Nanobody variants against a WIYLD domain-containing protein

The target is a WIYLD domain-containing protein from Andropogoneae.

Target sequence, possibly a single domain: MPARRPRKGNRRIDAAIDHFGAMGYAARDIRAVVADLLKVYGGPGPDVWRVLEEGSYELVQNRIFEIEEEEKQKQDQQLLLEYHQQQDGQQVEDEPPQVG

Starting nanobody, numbered sequentially like the target: EVQLVESGGGLVQPGGSLRLSCAASGFTIRDFDMAWFRQAPGKEREFVAESTVTGLLNYGASVVGRFTMSRDDSKNTVYLQMNSLRAEDTAVYYCAALDIQDLDNPYQYWGQGTLVTVSS

This is the structural model for those sequences.
């Protein structure tokens, strides 16, 4: 296929997608993460892209881990809330539950 | 067709509060980074707040701690709660949206703006 991406930025996001796609991440998720980081570091441009590409996309990988940890914490909090609701239905509880 | 329509602007005294709304149509805000910008007369357009697809919330230094951005998926609307308003907050406030599939461009979609005036 002779298809080549001639525009700046298009090639750089495509490279990031290819890198993380090999690890099983969806393109949409990588675009969302890169969008976050471009904004944090001052918008799209060669200097910011160089920072994002450094260390085999270390900053991108770290942001992905942050999002995954945030989602795990939300899931853990939801499971705890569901467990607490079941415990209220199974026993008399003098201790007030933390609502949240 | 993508449209963004701001509302809720008006005249308010210093120290007061105001809530801006931006209703989106033609797309779901779930797939877009959403932001507020403002422009006072004679000044450059200034970033105010953003809410990203991943759930990141960012604020401009001049508004952090006073303004809060939020989303309501059921109404396809974003909000800007502005507290402790100051004369320097006087500006036209713009809602903006960025399709995360097109990161080469800045925020592509803009509303017409709503005027906020903070005056004694």
């Amino acid at each position: 296929m002779p298809a080549r991406r001639p525009r700046k930025g298009n090639r750089r996001i495509d490279a990031a997608i290819d890198h993380f796609g090999a690890m099983g991440y969806a393109a949409r998720d990588i675009r969302a993460v890169v969008a976050d980081l471009l904004k944090v570091y001052g918008g799209p441009g060669p200097d910011v892209w160089r920072v994002l590409e450094e260390g085999s996309y270390e900053l991108v990988q770290n942001r992905i881990f942050e999002i995954e940890e945030e989602e795990k914490q939300k899931q853990d909090q939801q499971l705890l809330l569901e467990y607490h609701q079941q415990q209220d239905g199974q026993q008399v509880e003098d201790e007030p539950p933390q609502v949240g | 067709e993508v449209q963004l329509v701001e509302s809720g602007g008006g005249l308010v005294q210093p120290g007061g509060s105001l809530r801006l709304s931006c209703a989106a149509s033609g797309f779901t805000i779930r797939d877009f980074d959403m932001a507020w910008f403002r422009q006072a007369p004679g000044k450059e357009r200034e970033f105010v707040a953003e809410s990203t697809v991943t759930g990141l919330l960012n604020y401009g230094a001049s508004v952090v701690g006073r303004f809060t951005m939020s989303r309501d998926d059921s109404k396809n609307t974003v909000y800007l709660q502005m507290n402790s308003l100051r004369a320097e907050d006087t500006a036209v406030y713009y809602c903006a949206a960025l399709d995360i599939q097109d990161l080469d461009n800045p925020y592509q979609y803009w509303g017409q703006g709503t005027l906020v005036t903070v005056s004694s």

None of these binders has been made or tested; all structures and binding effects are computed predictions.

1. In the computational model, does E50F tighten or loosen the complex? Prediction: It loosens it greatly. In CDR2 of the starting nanobody, our working design, E50 forms a salt bridge with target K39. Phenylalanine cannot pair with that charge, which may contribute here, but the variant has no reliable placement to inspect.

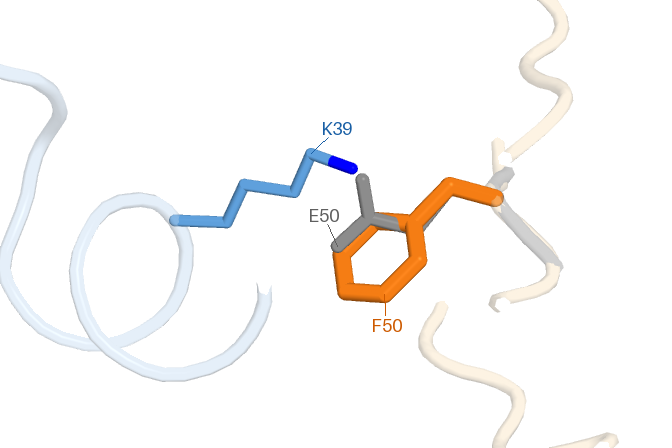
E50F overlaid on the earlier pose near target K39, with the old side chain gray, the new one orange and target residues blue. Only one of the repeated predictions is pictured each time, with dashes for its possible hydrogen bonds; the discussion ignores those that don't recur across predictions.

2. Real talk, is L56Y/I100V/L103I bad news for binding? Prediction: Yes, binding suffers badly. L56 in CDR2 rests against target D36, while in CDR3, I100 meets target A32 and L103 nestles among target I13, R31, V34 and A35. The model cannot place the variant with confidence. Even conservative swaps may spoil a close fit, though no single mutation can be blamed.

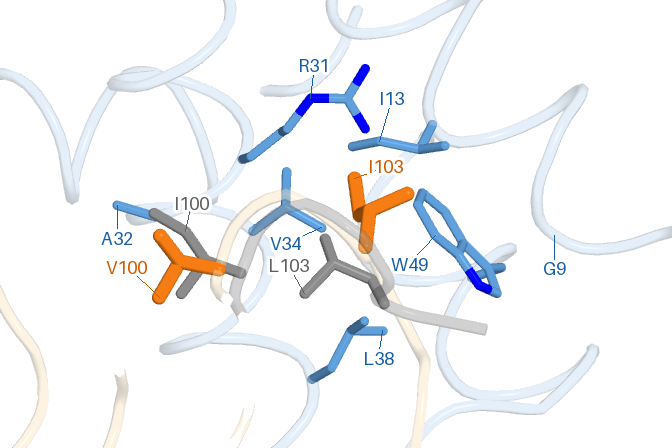
L103I and I100V overlaid on the earlier pose, with target I13, R31, A32 and V34.

3. Does D33N/L56G/Q101D leave the binder's affinity intact? Prediction: No, affinity drops sharply. D33 in CDR1 loses the charge that pairs with target K39, and glycine removes the side chain touching target D36. Aspartate might suit target R31, which Q101 in CDR3 contacts, but no dependable complex emerges.

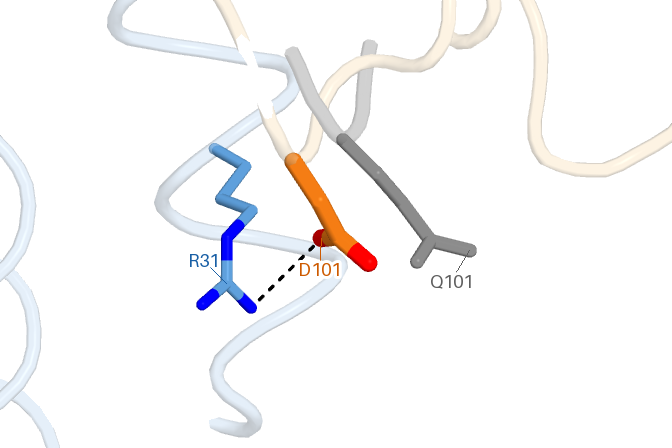
Q101D beside target R31.

4. Does D31Y tighten or loosen the modelled complex? Prediction: It loosens it considerably, leaving the binding position uncertain. D31 in CDR1 makes a salt bridge with target R28. Since this mutation stands alone, it suggests that the arginine is better served by an acid than by a neutral ring.

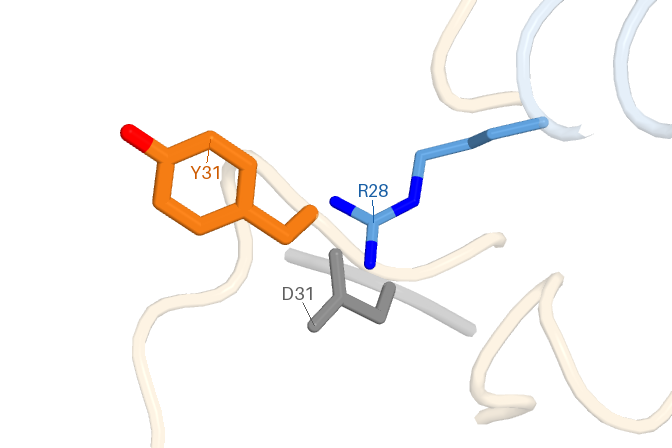
D31Y beside target R28.

5. Is Q101L/D104N bad news for binding? Prediction: Yes, very bad. In CDR3, Q101 lies against target R31 and D104 hydrogen-bonds to target N10. The pair removes a polar group and a negative charge near a basic stretch of the target. Either loss could matter, and the variant finds no convincing fit.

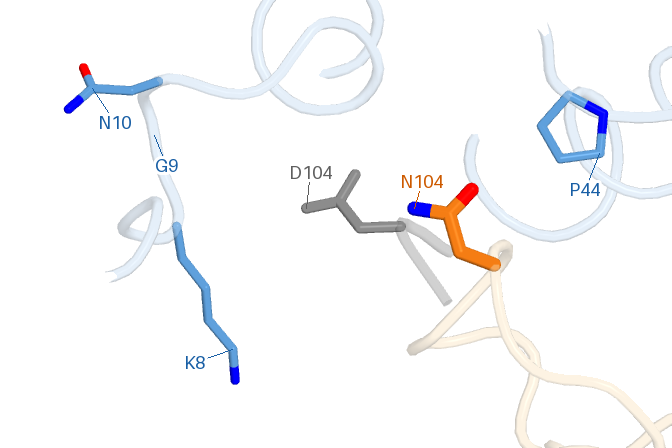
D104N with target K8, G9, N10 and P44.

6. Does affinity survive R30D/D33N/Y107F intact? Prediction: No, it falls steeply, and the docking becomes unreliable. Reversing the charge of binder R30 in CDR1 should relieve repulsion from target R28. However, target K39 loses its charge partner D33, and its other neighbour, Y107 in CDR3, loses a hydroxyl. Those costs may outweigh any relief.

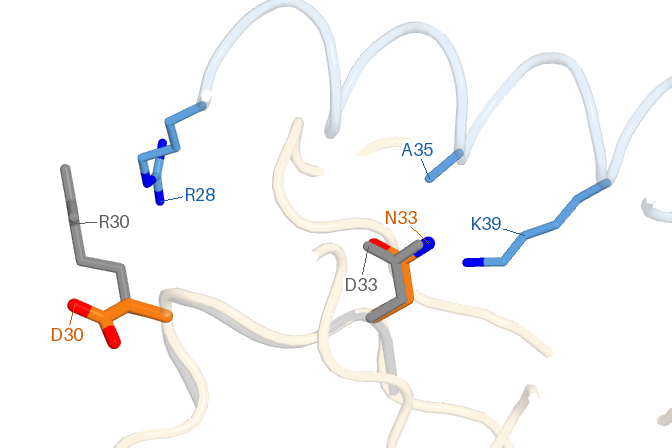
D33N and R30D overlaid on the earlier pose, with target R28, A35 and K39.

7. In the model, does E50W/L103E tighten or loosen the complex? Prediction: It loosens it drastically. Tryptophan replaces a salt bridge to target K39 with bulk, and glutamate puts a charge where leucine meets target I13, V34 and A35. Burying an acid on that nonpolar patch is plausibly costly, but no trustworthy structure separates the effects.

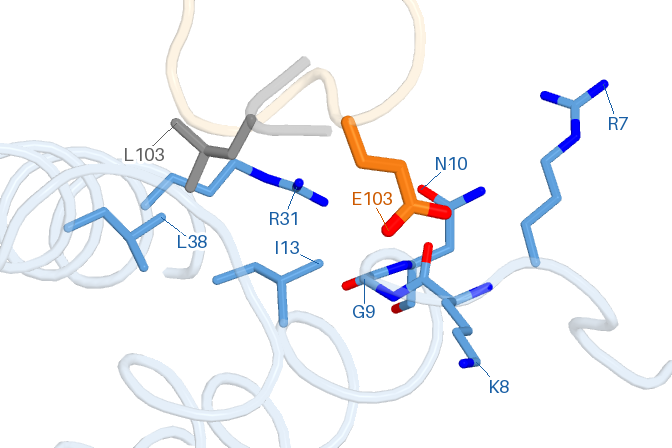
L103E overlaid on the earlier pose, with target N10, I13, R31 and L38.

8. Real talk, is L98I bad news for binding? Prediction: Yes, binding suffers. L98 in CDR3 only grazes target K39, and the isoleucine variant has no well-defined placement. So faint a contact does not explain the loss; branching nearer the backbone might disturb the loop.

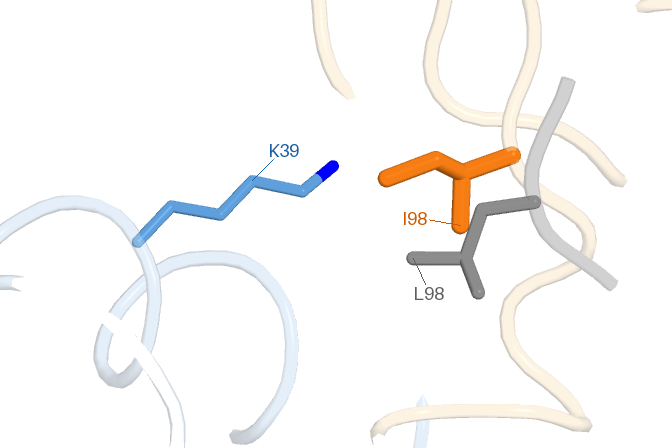
L98I near target K39.

9. Does D33L/Y107K leave affinity intact? Prediction: No, it drops a long way. Both original residues touch target K39. Leucine gives up a salt bridge, and the new lysine brings a like charge in place of a ring. Both changes probably make K39 less welcome, and the model settles on no clear arrangement.

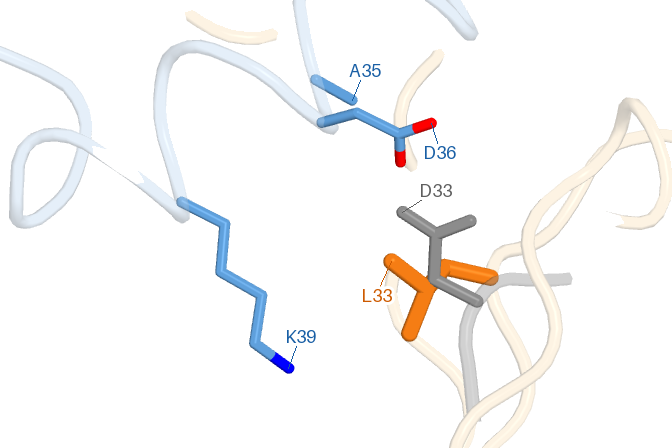
D33L with target A35, D36 and K39.

10. Does L98H tighten or loosen the computed complex? Prediction: It tightens it. Where leucine just brushes target K39, histidine lies against it and forms a hydrogen bond, a likely source of the gain. Binder I100 adds contacts with target R31 and A35, and binder P106 reaches target P44, although E50 draws back from K39. This becomes the working design.

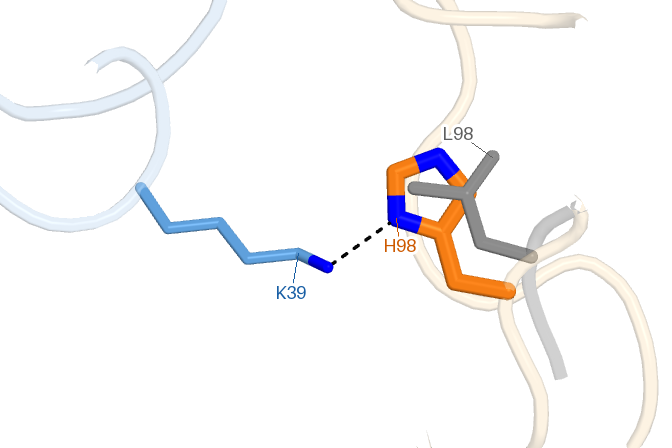
L98H beside target K39.

11. Is R30K/E50V/L56I bad news for binding? Prediction: Yes, binding suffers heavily. I56 keeps the contact with target D36 and adds R63, but K30 loses the backbone hydrogen bond to target R28, and V50 lacks even glutamate's faint contact with K39. Binder T54 and P106 also let go of target V33 and P44. These scattered losses seem to outweigh the gain.

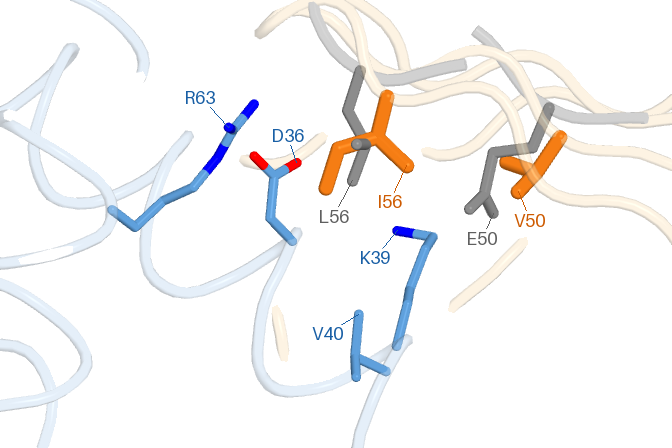
L56I and E50V with target D36, K39, V40 and R63.

12. Does E50Y/Q101Y leave affinity intact? Prediction: Affinity actually increases. Y50 leans on target K39, which E50 now hardly reaches, and Y101 trades a backbone hydrogen bond to target R31 for packing against it. Binder H98 loses its snug fit with K39, and I100 its contact with R31. Aromatic rings suit long, positively charged side chains, so either tyrosine could help. Both enter the working design.

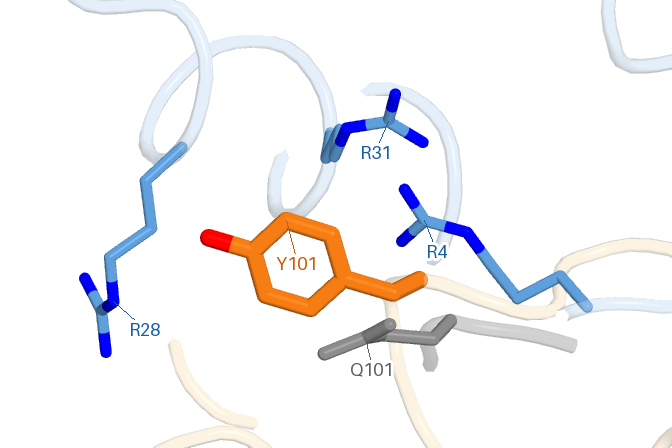
Q101Y with target R4, R28 and R31.

13. In the model, does Y50E/L56F/H98Y tighten or loosen the complex? Prediction: It tightens it. E50 restores its salt bridge with target K39. F56 leaves target D36 for R63, I67 and E70 on another helix, and Y98 exchanges a hydrogen bond for packing against target A35 and K39. Binder I100 regains target R31, while T52 and T54 lose hydrogen bonds to target D36 and R63, respectively. Broader packing may explain the gain, and all three mutations join the working design.

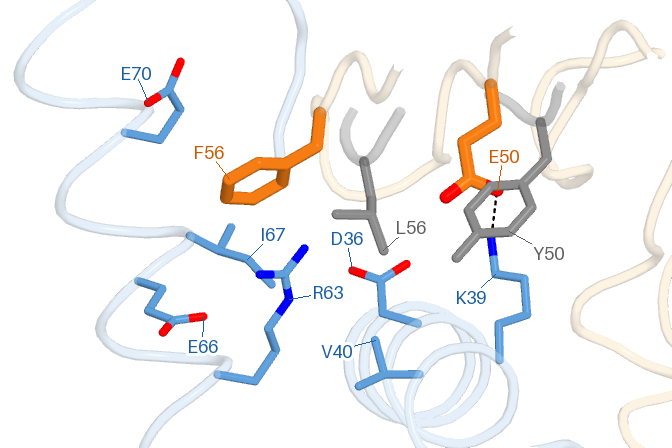
L56F and Y50E with target K39, R63, I67 and E70.

14. Real talk, is D33F bad news for binding? Prediction: Yes, binding weakens. The ring touches target A35, D36 and K39 and ends the repulsion from D36, but forfeits the salt bridge to K39. Despite gains elsewhere, including a salt bridge from binder D31 to target R4, F56 loses target I67 and E70, and Y98 loses A35. The charge pair and that packing appear to be worth more.

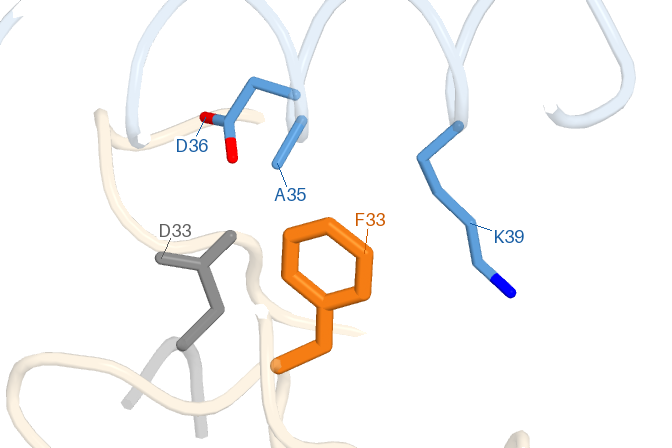
D33F with target A35, D36 and K39.

15. Does R30S/D33Y/D102F leave affinity intact? Prediction: No, it plunges, and the complex is poorly defined. R30 makes a backbone hydrogen bond to target R28, and D102 in CDR3 only skims target R7. Two acids become rings, including the partner of target K39 at position 33, so lost charge attraction is a plausible cause.

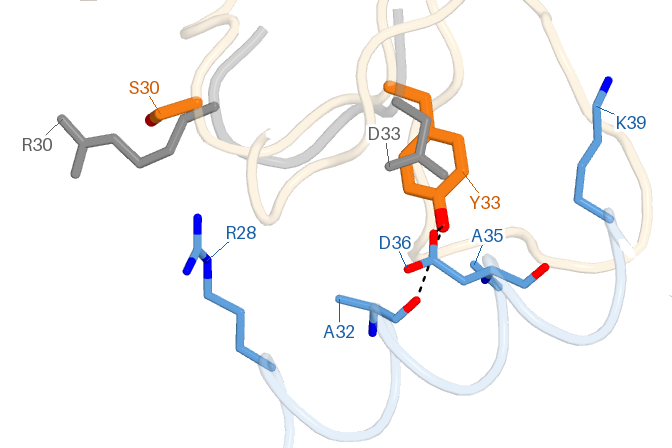
D33Y and R30S with target R28, D36 and K39.

16. Does D33K/Y101M tighten or loosen the modelled complex? Prediction: It loosens it severely, with no credible docking. Lysine could attract target D36, but it would repel K39, the aspartate's partner. Methionine also removes the ring lying against target R31. Either change could be responsible.

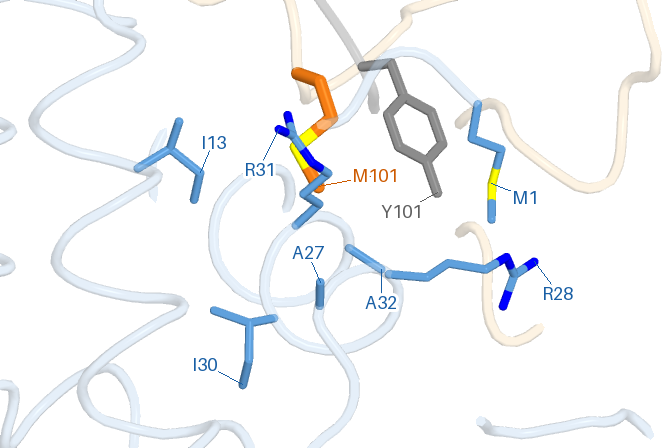
Y101M overlaid on the earlier pose, with target R28, R31 and A32.

17. Is F56V/D104L bad news for binding? Prediction: Yes, binding falls sharply. Valine is probably too short to span target R63, I67 and E70 as phenylalanine does. D104 has only a glancing contact with target P44, though its charge may still matter. The variant's placement is too uncertain to apportion the loss.

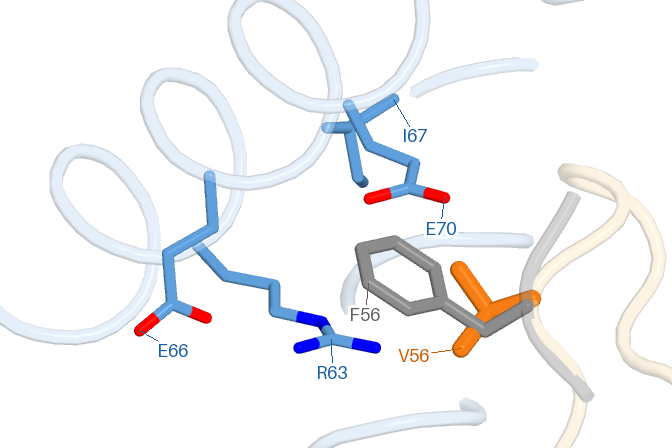
F56V overlaid on the earlier pose, with target R63, E66, I67 and E70.

18. Does F56E leave affinity intact? Prediction: No, affinity drops greatly. The binder shifts, and E56 makes no lasting contact with the target. Glutamate likely makes a poor substitute for the ring against nonpolar target I67, and may be repelled by target E70.

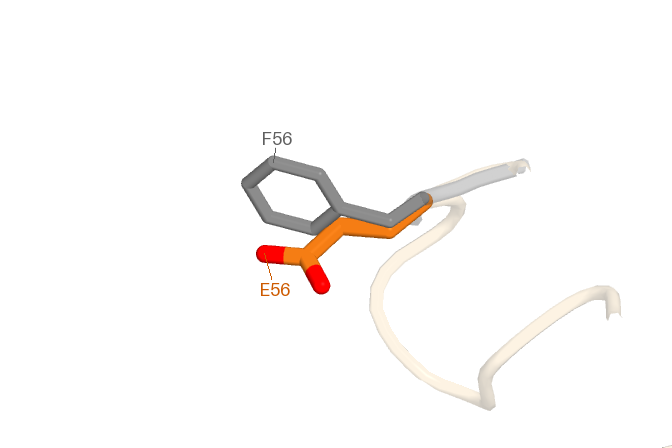
F56E with the old binder laid onto the new pose, and no target residue close enough to draw.

19. In the model, does D33T/V53R/T54A tighten or loosen the complex? Prediction: It loosens it greatly, and no firm arrangement is found. Threonine drops the salt bridge to target K39. In CDR2, arginine brings bulk where V53 meets the small target A32, while alanine removes the hydroxyl of T54, which hydrogen-bonds to target D36 and also touches A32, V33 and I67. All three may contribute.

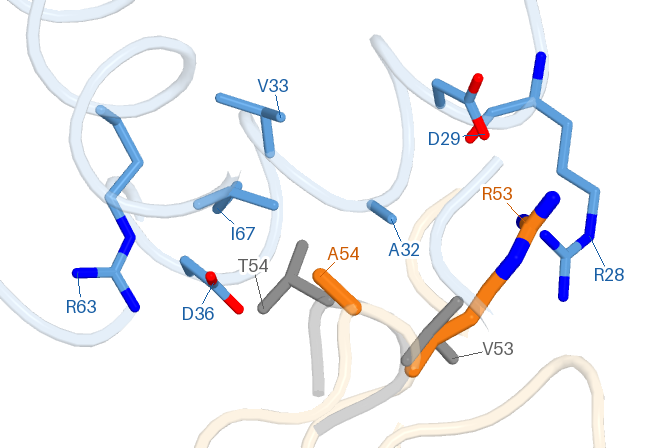
T54A and V53R overlaid on the earlier pose, with target A32, V33, D36 and I67.

The best design overall is variant 13, which differs from the start by L56F/L98Y/Q101Y. It is predicted to bind far better, with a confidently modelled interface.

Final sequence: EVQLVESGGGLVQPGGSLRLSCAASGFTIRDFDMAWFRQAPGKEREFVAESTVTGFLNYGASVVGRFTMSRDDSKNTVYLQMNSLRAEDTAVYYCAAYDIYDLDNPYQYWGQGTLVTVSS

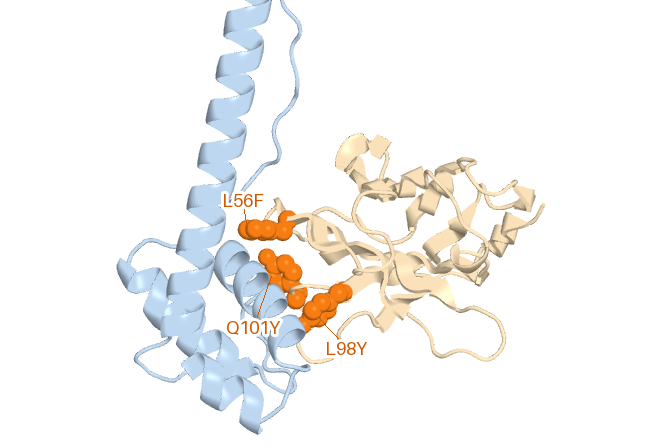
The final complex, with the target pale blue, the binder pale orange and side chains that differ from the start as orange spheres.

What does this target want from a binder? The predictions favor acids and aromatic rings along its helix from R28 to K39. Binder D31 pairs with target R28 and Y101 covers target R31, while D33, E50, Y98 and Y107 surround target K39. Every variant replacing D33 fares worse, despite its closeness to target D36. Position 50 is less strict, since tyrosine also appears in an improved design. At 98, histidine beats leucine and isoleucine, and tyrosine serves in the best design.

The predictions also favor phenylalanine at binder position 56, against target R63, I67 and E70. They support keeping compact V53 and T54 near target A32 and D36, and nonpolar I100 and L103 over the patch of target I13, A32, V34, A35 and L38, although these four change only in combinations. They argue against losing the acids at 31 and 33, placing an acid at 56 and, less certainly, adding positive charge beside target K39.